# Tuning an antibody Fv against an Alcanivoracaceae toxin

The target is a toxin from Alcanivoracaceae, possibly a single domain of the full protein. Its binding site is mostly helical and mixes hydrophobic side chains with charges of both signs.

Target sequence: MPTSLILSPAAHEDLVAIRQYGTLSWGKTRSDRYLDDLKEALWSLLENPGTGRARPELPGEIRSRSVCSHVIFYRMQTSQLEIIRILHARQDVNRHL

Starting Fv: VH: QVQLQESGPGLVKPSETLSLTCTVSGFSVSSANNHWVRQAPGKGLEWLGVINTNGRTHYNTPFTSRLTISVDTSKNQFSLKLSSVTAADTAVYYCARTVSAEEVHWGQGTLVTVSS VL: EIVLTQSPDFQSVTPKEKVTITCRASQSVISPLHWYQQKPDQSPKLLIKHASSLMSGIPSRFSGSGSGTDFTLTINSLEAEDAATYYCQQSLFFPLTFGQGTKLEIK

Computed backbone of the complex, before any changes:
């Protein structure tokens, strides 16, 4: 079981963009709550990394987990859970991975 | 109105287990994230861990092998057990309750001294 | 683990003056950065959530700003009752972490 969570630089930028978009679209309060929901989902993956959906059509050993309007893409490694991307559910995953 | 009250022994011998209980009134203990935070005399705040509404726990790294946080819904309480204590564990221990970023409630704190 | 470094550690301030306390995160915490006030022998009190959202009942002389790695708590006109220790705290990643604290005293 992985004991640490690693955000890729791209996944971190995804979170920044999500927060900025949400603030412009719905205001600070709602965007802050949405970011809190994403944070909870990320830590839930660390505790139970096998609960995500296997994505064999994607390169590597990628799993995904839906949270509201977004999907977290990640890979399990020996000691760490690597968060690859956090993409909007309507985005074309093949173009962003 | 939500109130949190810490209880437990104020003196614990080295190598023994520190055991504290936080009694929650005004709301169900299961309706919030329940935290333990401590503060050594003259020092800053140190987050110890949390038990979430779904029963999942997260512990601060130095405590992962010694700390257990649990909930007793029948008594509306949550608890801390810290094993193998040393003088470095002497601190004021706070329980705290959070519901997202909307509500934060703290207990008044209880001093626990680890001394032989 | 995200380390929060506050500046200054200690400041002695004349009433009515503006006070600025900074908090720098070792990596971006985006916006779940909160400010607490703690007076001697009291529990911490949440002043500001998510960098800049003032909690109900907190005087408007308190404000927060920043995002990412650099955050600021401002007391626009210091009152005697504002003498306390101030902590920043991040809640983006576990473990949750506090800054080391900034103690304010009244001259």
């Amino acid at each position: 079981m992985p004991t640490s969570l690693i955000l890729s630089p791209a996944a971190h930028e995804d979170l920044v963009a999500i927060r900025q978009y949400g603030t412009l679209s719905w205001g600070k309060t709602r965007s802050d709550r949405y970011l809190d929901d994403l944070k909870e989902a990320l830590w839930s993956l660390l505790e139970n990394p096998g609960t995500g959906r296997a994505r064999p059509e994607l390169p590597g050993e990628i799993r995904s987990r839906s949270v509201c309007s977004h999907v977290i893409f990640y890979r399990m490694q020996t000691s760490q859970l690597e968060i690859i991307r956090i993409l909007h559910a309507r985005q074309d995953v093949n173009r962003h991975l | 109105q939500v109130q949190l009250q810490e209880s437990g022994p104020g003196l614990v011998k080295p190598s023994e287990t520190l055991s504290l209980t936080c009694t929650v009134s005004g709301f169900s203990v299961s309706s919030a994230n329940n935290h333990w935070v401590r503060q050594a005399p003259g020092k800053g705040l140190e987050w110890l861990g949390v038990i979430n509404t779904n029963g999942r726990t997260h512990y601060n790294t130095p405590f992962t092998s010694r700390l257990t946080i649990s909930v007793d819904t029948s008594k509306n309480q949550f608890s801390l057990k810290l094993s193998s204590v040393t003088a470095a564990d002497t601190a004021v221990y706070y329980c705290a309750r959070t519901v997202s970023a909307e509500e934060v409630h703290w207990g008044q704190g209880t001093l626990v001294t680890v001394s032989s | 683990e995200i380390v929060l470094t506050q500046s200054p550690d200690f400041q002695s301030v004349t009433p009515k003056e503006k006070v600025t306390i900074t908090c720098r995160a070792s990596q971006s915490v985006i916006s779940p950065l909160h400010w607490y006030q703690q007076k001697p022998d009291q529990s911490p009190k949440l002043l500001i959530k998510h960098a800049s959202s003032l909690m109900s009942g907190i005087p408007s002389r308190f404000s927060g700003s920043g995002s990412g790695t650099d955050f600021t708590l401002t007391i626009n006109s210091l009152e005697a009752e504002d003498a306390a220790t101030y902590y920043c705290q991040q809640s983006l990643f576990f473990p949750l972490t506090f800054g080391q604290g900034t103690k304010l005293e009244i001259k």

Structures and outcomes here are computed rather than measured, with each effect on binding judged from a predicted interface. H: and L: mark the antibody's heavy and light chains, target residues have no prefix, and numbering is sequential along each chain. Each step edits the baseline, meaning the best design so far.

## Step 1: L:S31L

With L:S31L, the modelled interface deteriorates sharply. L:Ser31 in CDR-L1 hydrogen-bonds to Arg19, which a leucine side chain cannot do. The variant has no reliable pose, so blaming the lost hydroxyl or the added bulk is an inference.

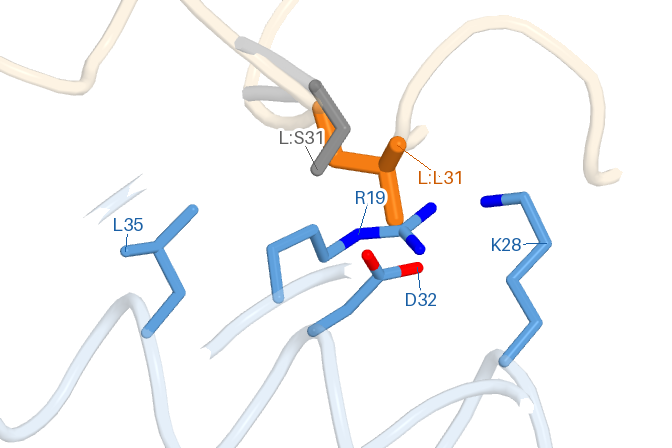
L:S31L overlaid on the baseline pose near Arg19 and Asp32, with the old side chain gray, the new one orange and target residues blue. These views use one predicted model apiece and draw its polar contacts as dashes; the text goes by what most predictions agree on, which may be fewer bonds.

## Step 2: L:L92I

L:L92I scores below the baseline. L:Leu92 in CDR-L3 only grazes Lys39 and Trp43, and the variant's placement is uncertain. Isoleucine branches closer to the backbone and might strain the loop, but the contacts do not explain the drop.

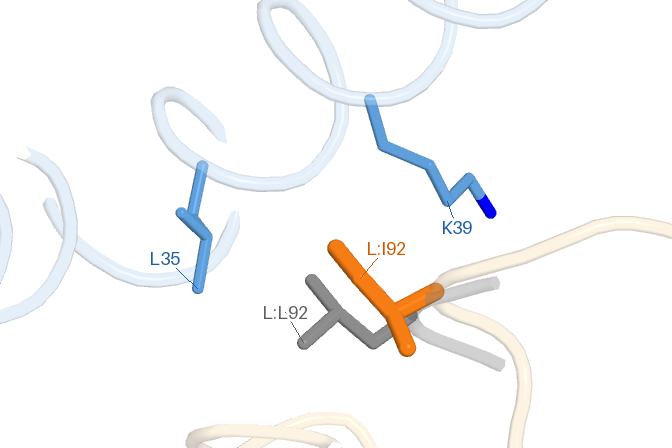
L:L92I beside Leu35 and Lys39.

## Step 3: L:F93Q

L:F93Q scores far below the baseline. This CDR-L3 phenylalanine rests against a hydrophobic patch formed by Leu5, Leu7 and Trp43. Polar, flexible glutamine probably covers that patch poorly, and no dependable binding geometry emerges.

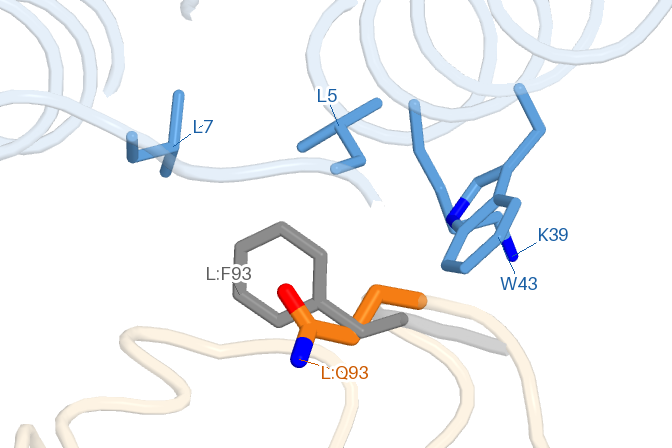
L:F93Q overlaid on the baseline pose near Leu5, Leu7 and Trp43.

## Step 4: H:S100G and L:S28R

Pairing H:S100G with L:S28R makes the modelled interface deteriorate. H:Ser100 in CDR-H3 brushes Arg33 and Asp36, while L:Ser28 in CDR-L1 just reaches His12. Glycine may loosen its loop, or arginine may fit badly, but two edits and an uncertain pose leave the cause open.

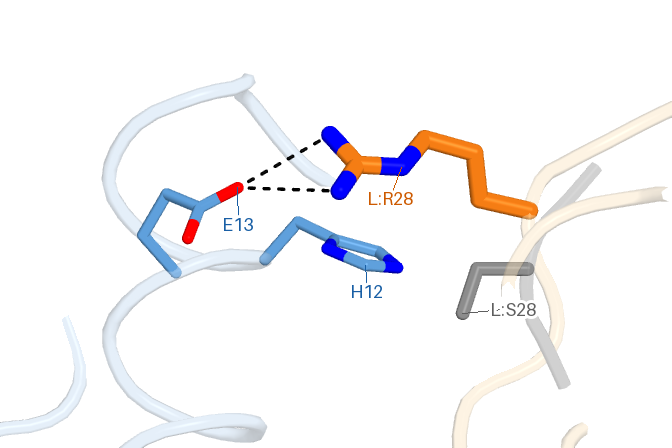
L:S28R near His12 and Glu13.

## Step 5: H:H58T

H:H58T scores below the baseline. H:His58 in CDR-H2 lies against Trp43. Threonine is shorter and has no ring, so it plausibly gives up that packing, although the variant cannot be placed well enough to tell.

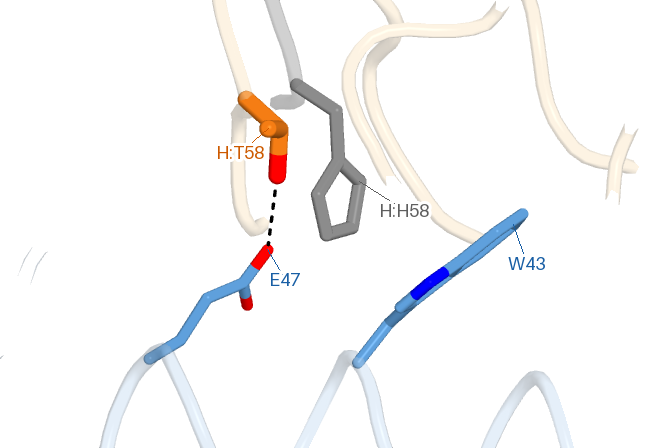
H:H58T beside Trp43 and Glu47.

## Step 6: H:S100R

With H:S100R, the modelled interface improves, and this becomes the baseline. Where serine hardly reaches the target, arginine lies along Asp36 and forms a salt bridge with Asp37. Engaging this acidic pair apparently outweighs repulsion from nearby Arg33. Elsewhere, L:Leu92 gains a backbone hydrogen bond with Trp43, and L:Ser31 loses its bond to Arg19.

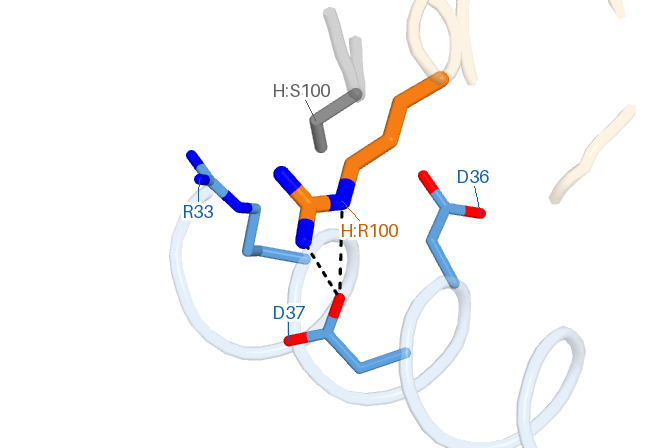
H:S100R with Arg33, Asp36 and Asp37.

## Step 7: L:I30H and L:S52Q

Together, L:I30H and L:S52Q score far below the baseline. L:Ile30 in CDR-L1 nestles among His12, Leu15, Val16, Arg19 and Leu35, and L:Ser52 in CDR-L2 hydrogen-bonds to Lys28. Histidine may disturb the packing, or glutamine may be too long to keep the bond. No trustworthy pose helps distinguish these explanations.

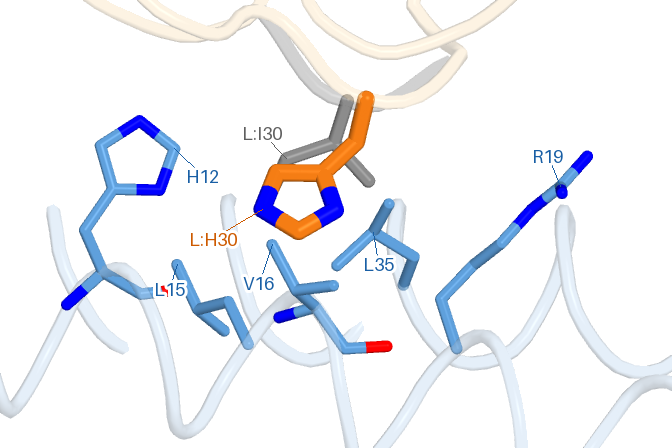
L:I30H overlaid on the baseline pose near Leu15, Val16 and Leu35.

## Step 8: L:I30S

The modelled interface deteriorates greatly under L:I30S. Small, polar serine cannot fill the space isoleucine occupies against Leu15, Val16 and Leu35. The prediction settles on no clear pose, suggesting that this baseline depends on that packing.

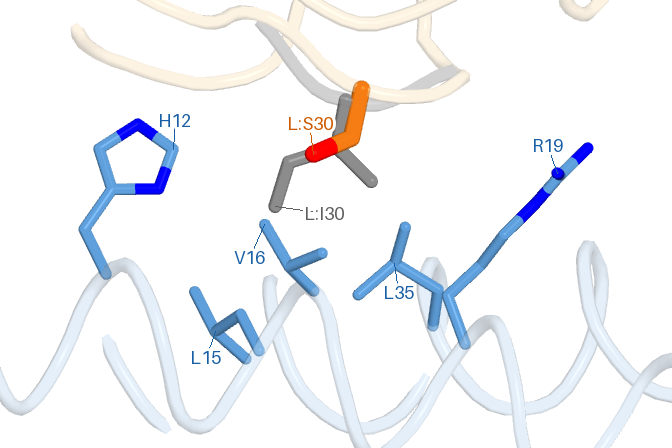
L:I30S overlaid on the baseline pose among His12, Leu15, Val16, Arg19 and Leu35.

## Step 9: L:S28Q

L:S28Q scores about level with the baseline and is not kept. Packing against His12 replaces a backbone hydrogen bond with the same residue. L:Ser31 regains its bond to Arg19 while L:Ile30 loses touch with His12, and these trades seem to cancel.

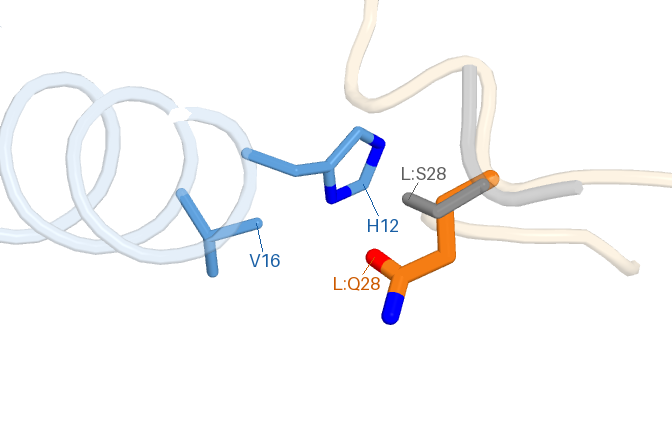
L:S28Q near His12 and Val16.

## Step 10: L:I30S and L:S91D

Combining L:I30S with L:S91D scores far above the baseline, and both edits carry forward. L:Ser91 in CDR-L3 offers Lys39 only a backbone hydrogen bond, whereas aspartate packs against that lysine and forms a salt bridge. L:Ser30 gives up most of isoleucine's packing, but still touches Leu15 and hydrogen-bonds to His12.

The pose also shifts. H:His58 leaves Trp43 to bond with Glu47, and L:Pro32 moves from Leu35 to Lys39. L:His50 gains a backbone hydrogen bond with Arg19, while L:Ser28 loses its own with His12.

Only L:S91D separates this variant from step 8, so it accounts for the turnaround, probably by anchoring the new pose at Lys39. Whether serine is preferable to isoleucine alongside it is untested.

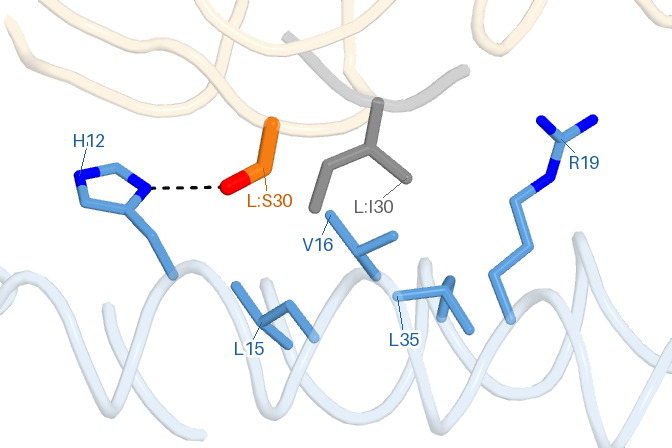
L:I30S with His12, Leu15, Val16, Arg19 and Leu35.

## Step 11: L:P32F

L:P32F improves the modelled interface and joins the baseline. Proline at this CDR-L1 position contacts Lys39, while phenylalanine spans both Lys39 and Leu35. The ring likely restores hydrophobic cover lost in the shift. L:Ser31 also settles against Arg19, though L:Ser30 loses its bond to His12.

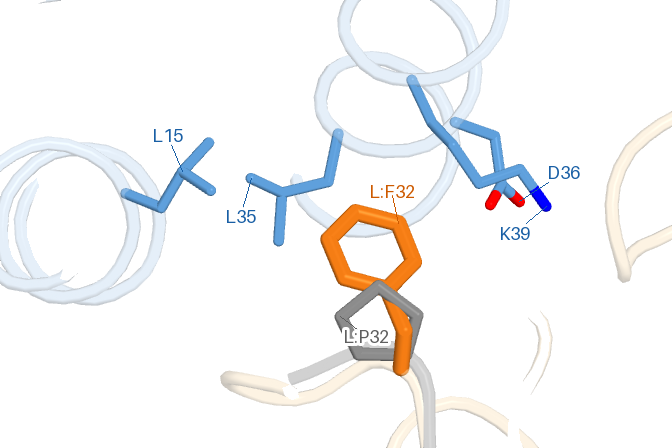
L:P32F near Leu15, Leu35, Asp36 and Lys39.

## Step 12: L:S52A and L:S53R

L:S52A plus L:S53R leaves the modelled interface about as good as before, so the baseline stands. Alanine loses serine's side-chain bonds to Arg19 and Lys28 but keeps the backbone bond. Arginine turns a hydrogen bond with Asp32 into a salt bridge and also reaches Lys28 and Thr29.

Farther away, L:Lys49 pairs with Asp36 and H:Ala101 gains packing, but H:Asn52 releases Glu47 and H:Glu102 releases Arg33. The gains appear to be offset by the losses.

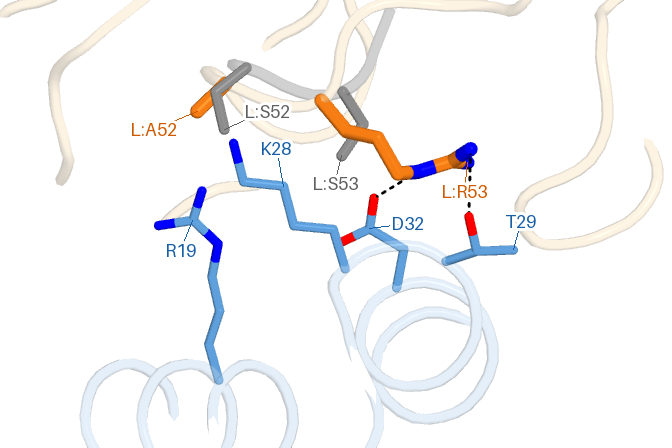
L:S52A and L:S53R with Arg19, Lys28, Thr29 and Asp32.

## Step 13: L:S30H and L:L96F

L:S30H with L:L96F roughly ties the baseline, and neither is retained. Histidine keeps the Leu15 contact and adds packing and a hydrogen bond at His12. In CDR-L3, phenylalanine presses against Trp43, which leucine only skims. The light chain's gains may be balanced by heavy-chain losses, including the bonds from H:Asn33 to Glu40 and H:Ala101 to Asp36.

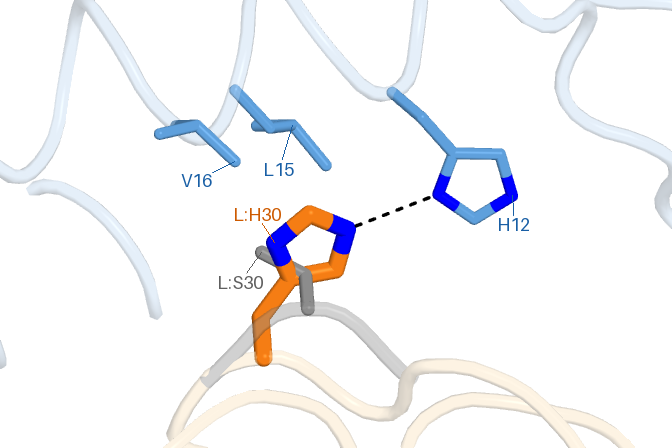
L:S30H beside His12, Leu15 and Val16.

## Step 14: H:N52D and H:H58T

The modelled interface deteriorates with H:N52D and H:H58T. Both original CDR-H2 residues hydrogen-bond to Glu47. Neither replacement holds a stable target contact, and H:Asn54 loses Glu47 too. Aspartate probably repels the glutamate and threonine may fall short, but their shares are unclear because step 5 tests H:H58T in the earlier pose.

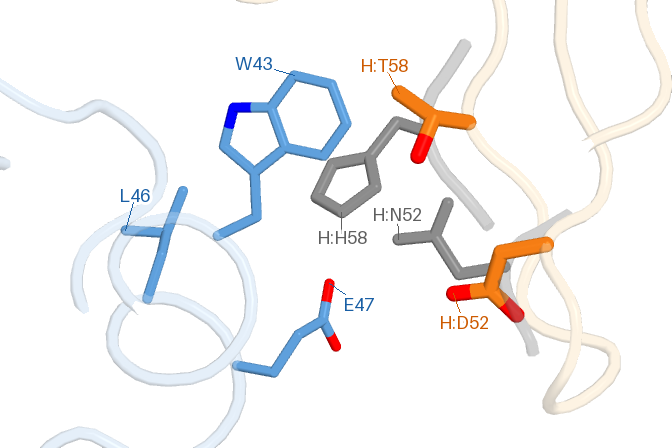
H:N52D and H:H58T near Trp43, Leu46 and Glu47.

## Step 15: H:E102S

H:E102S scores about the same as the baseline, which keeps its glutamate. The edit removes a CDR-H3 salt bridge to Arg33 and supplies no lasting contact in return. That pair may contribute little, as often happens when burying charges costs about as much as their attraction provides.

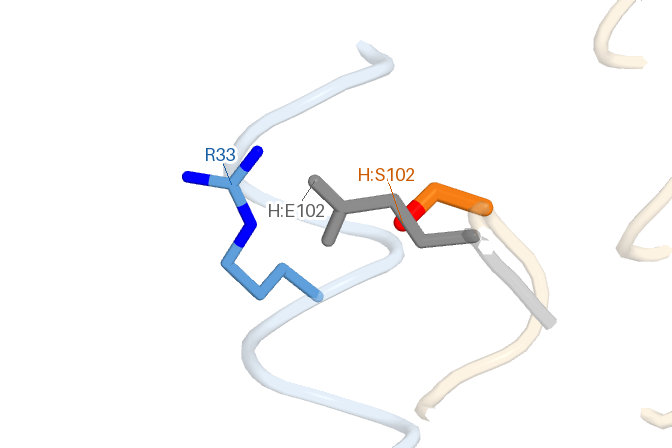
H:E102S beside Arg33.

## Step 16: L:S53T and L:L96F

With L:S53T and L:L96F, the modelled interface holds roughly steady, and the baseline is unchanged. Threonine preserves the Asp32 hydrogen bond, adds one to Arg19 and touches Lys28, while phenylalanine again meets Trp43. Other packing appears too, but H:Asn52 loses its Glu47 bond and L:Asp91 its packing against Lys39, which may cancel the benefit.

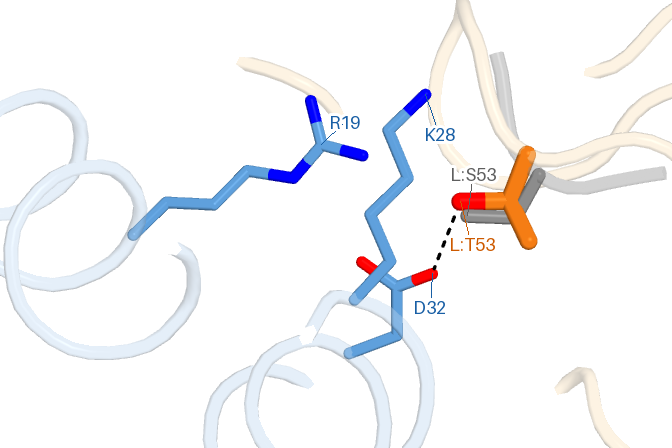
L:S53T with Arg19, Lys28 and Asp32.

## The best design and what the target wants

The best design comes from step 11. It carries H:S100R, L:I30S, L:P32F and L:S91D, and its confidently predicted interface scores far above the start.

Final Fv: VH: QVQLQESGPGLVKPSETLSLTCTVSGFSVSSANNHWVRQAPGKGLEWLGVINTNGRTHYNTPFTSRLTISVDTSKNQFSLKLSSVTAADTAVYYCARTVRAEEVHWGQGTLVTVSS VL: EIVLTQSPDFQSVTPKEKVTITCRASQSVSSFLHWYQQKPDQSPKLLIKHASSLMSGIPSRFSGSGSGTDFTLTINSLEAEDAATYYCQQDLFFPLTFGQGTKLEIK

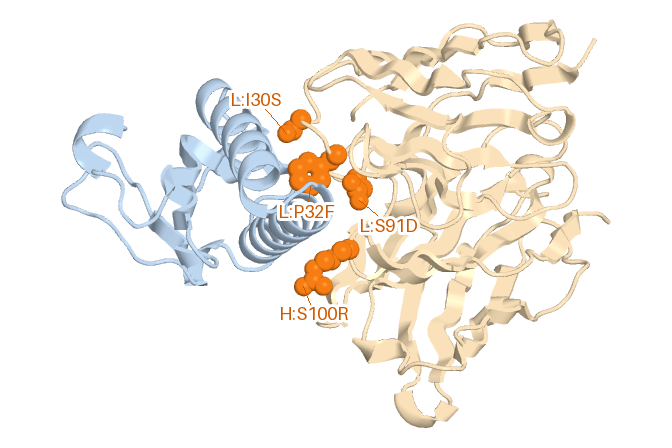
The final complex, with the target pale blue, the binder pale orange and side chains that differ from the start as orange spheres.

The predictions favor well-placed complementary charges: L:Asp91 against Lys39, and H:Arg100 against Asp36 and Asp37. They also favor aromatic cover, with L:Phe32 over Leu35 and Lys39, and L:Phe93 over Leu5 and Leu7. L:Phe94 covers Trp43, though no edit tests it.

Around Glu47, the modelled preference is for hydrogen-bond donors, supplied by H:Asn52, H:Asn54 and H:His58. Beside Arg19, small, polar L:Ser31 is favored over leucine in the starting design. Light-chain position 30 depends on context: isoleucine is strongly preferred to serine in the earlier pose, yet serine is accommodated alongside L:Asp91.

The predictions argue against a polar replacement for L:Phe93, isoleucine in place of L:Leu92, and dismantling the donors around Glu47. Extra contacts from CDR-L2 or light-chain position 96 bring no predicted advantage in the combinations tried, so judge each new contact together with whatever the rest of the interface gives up.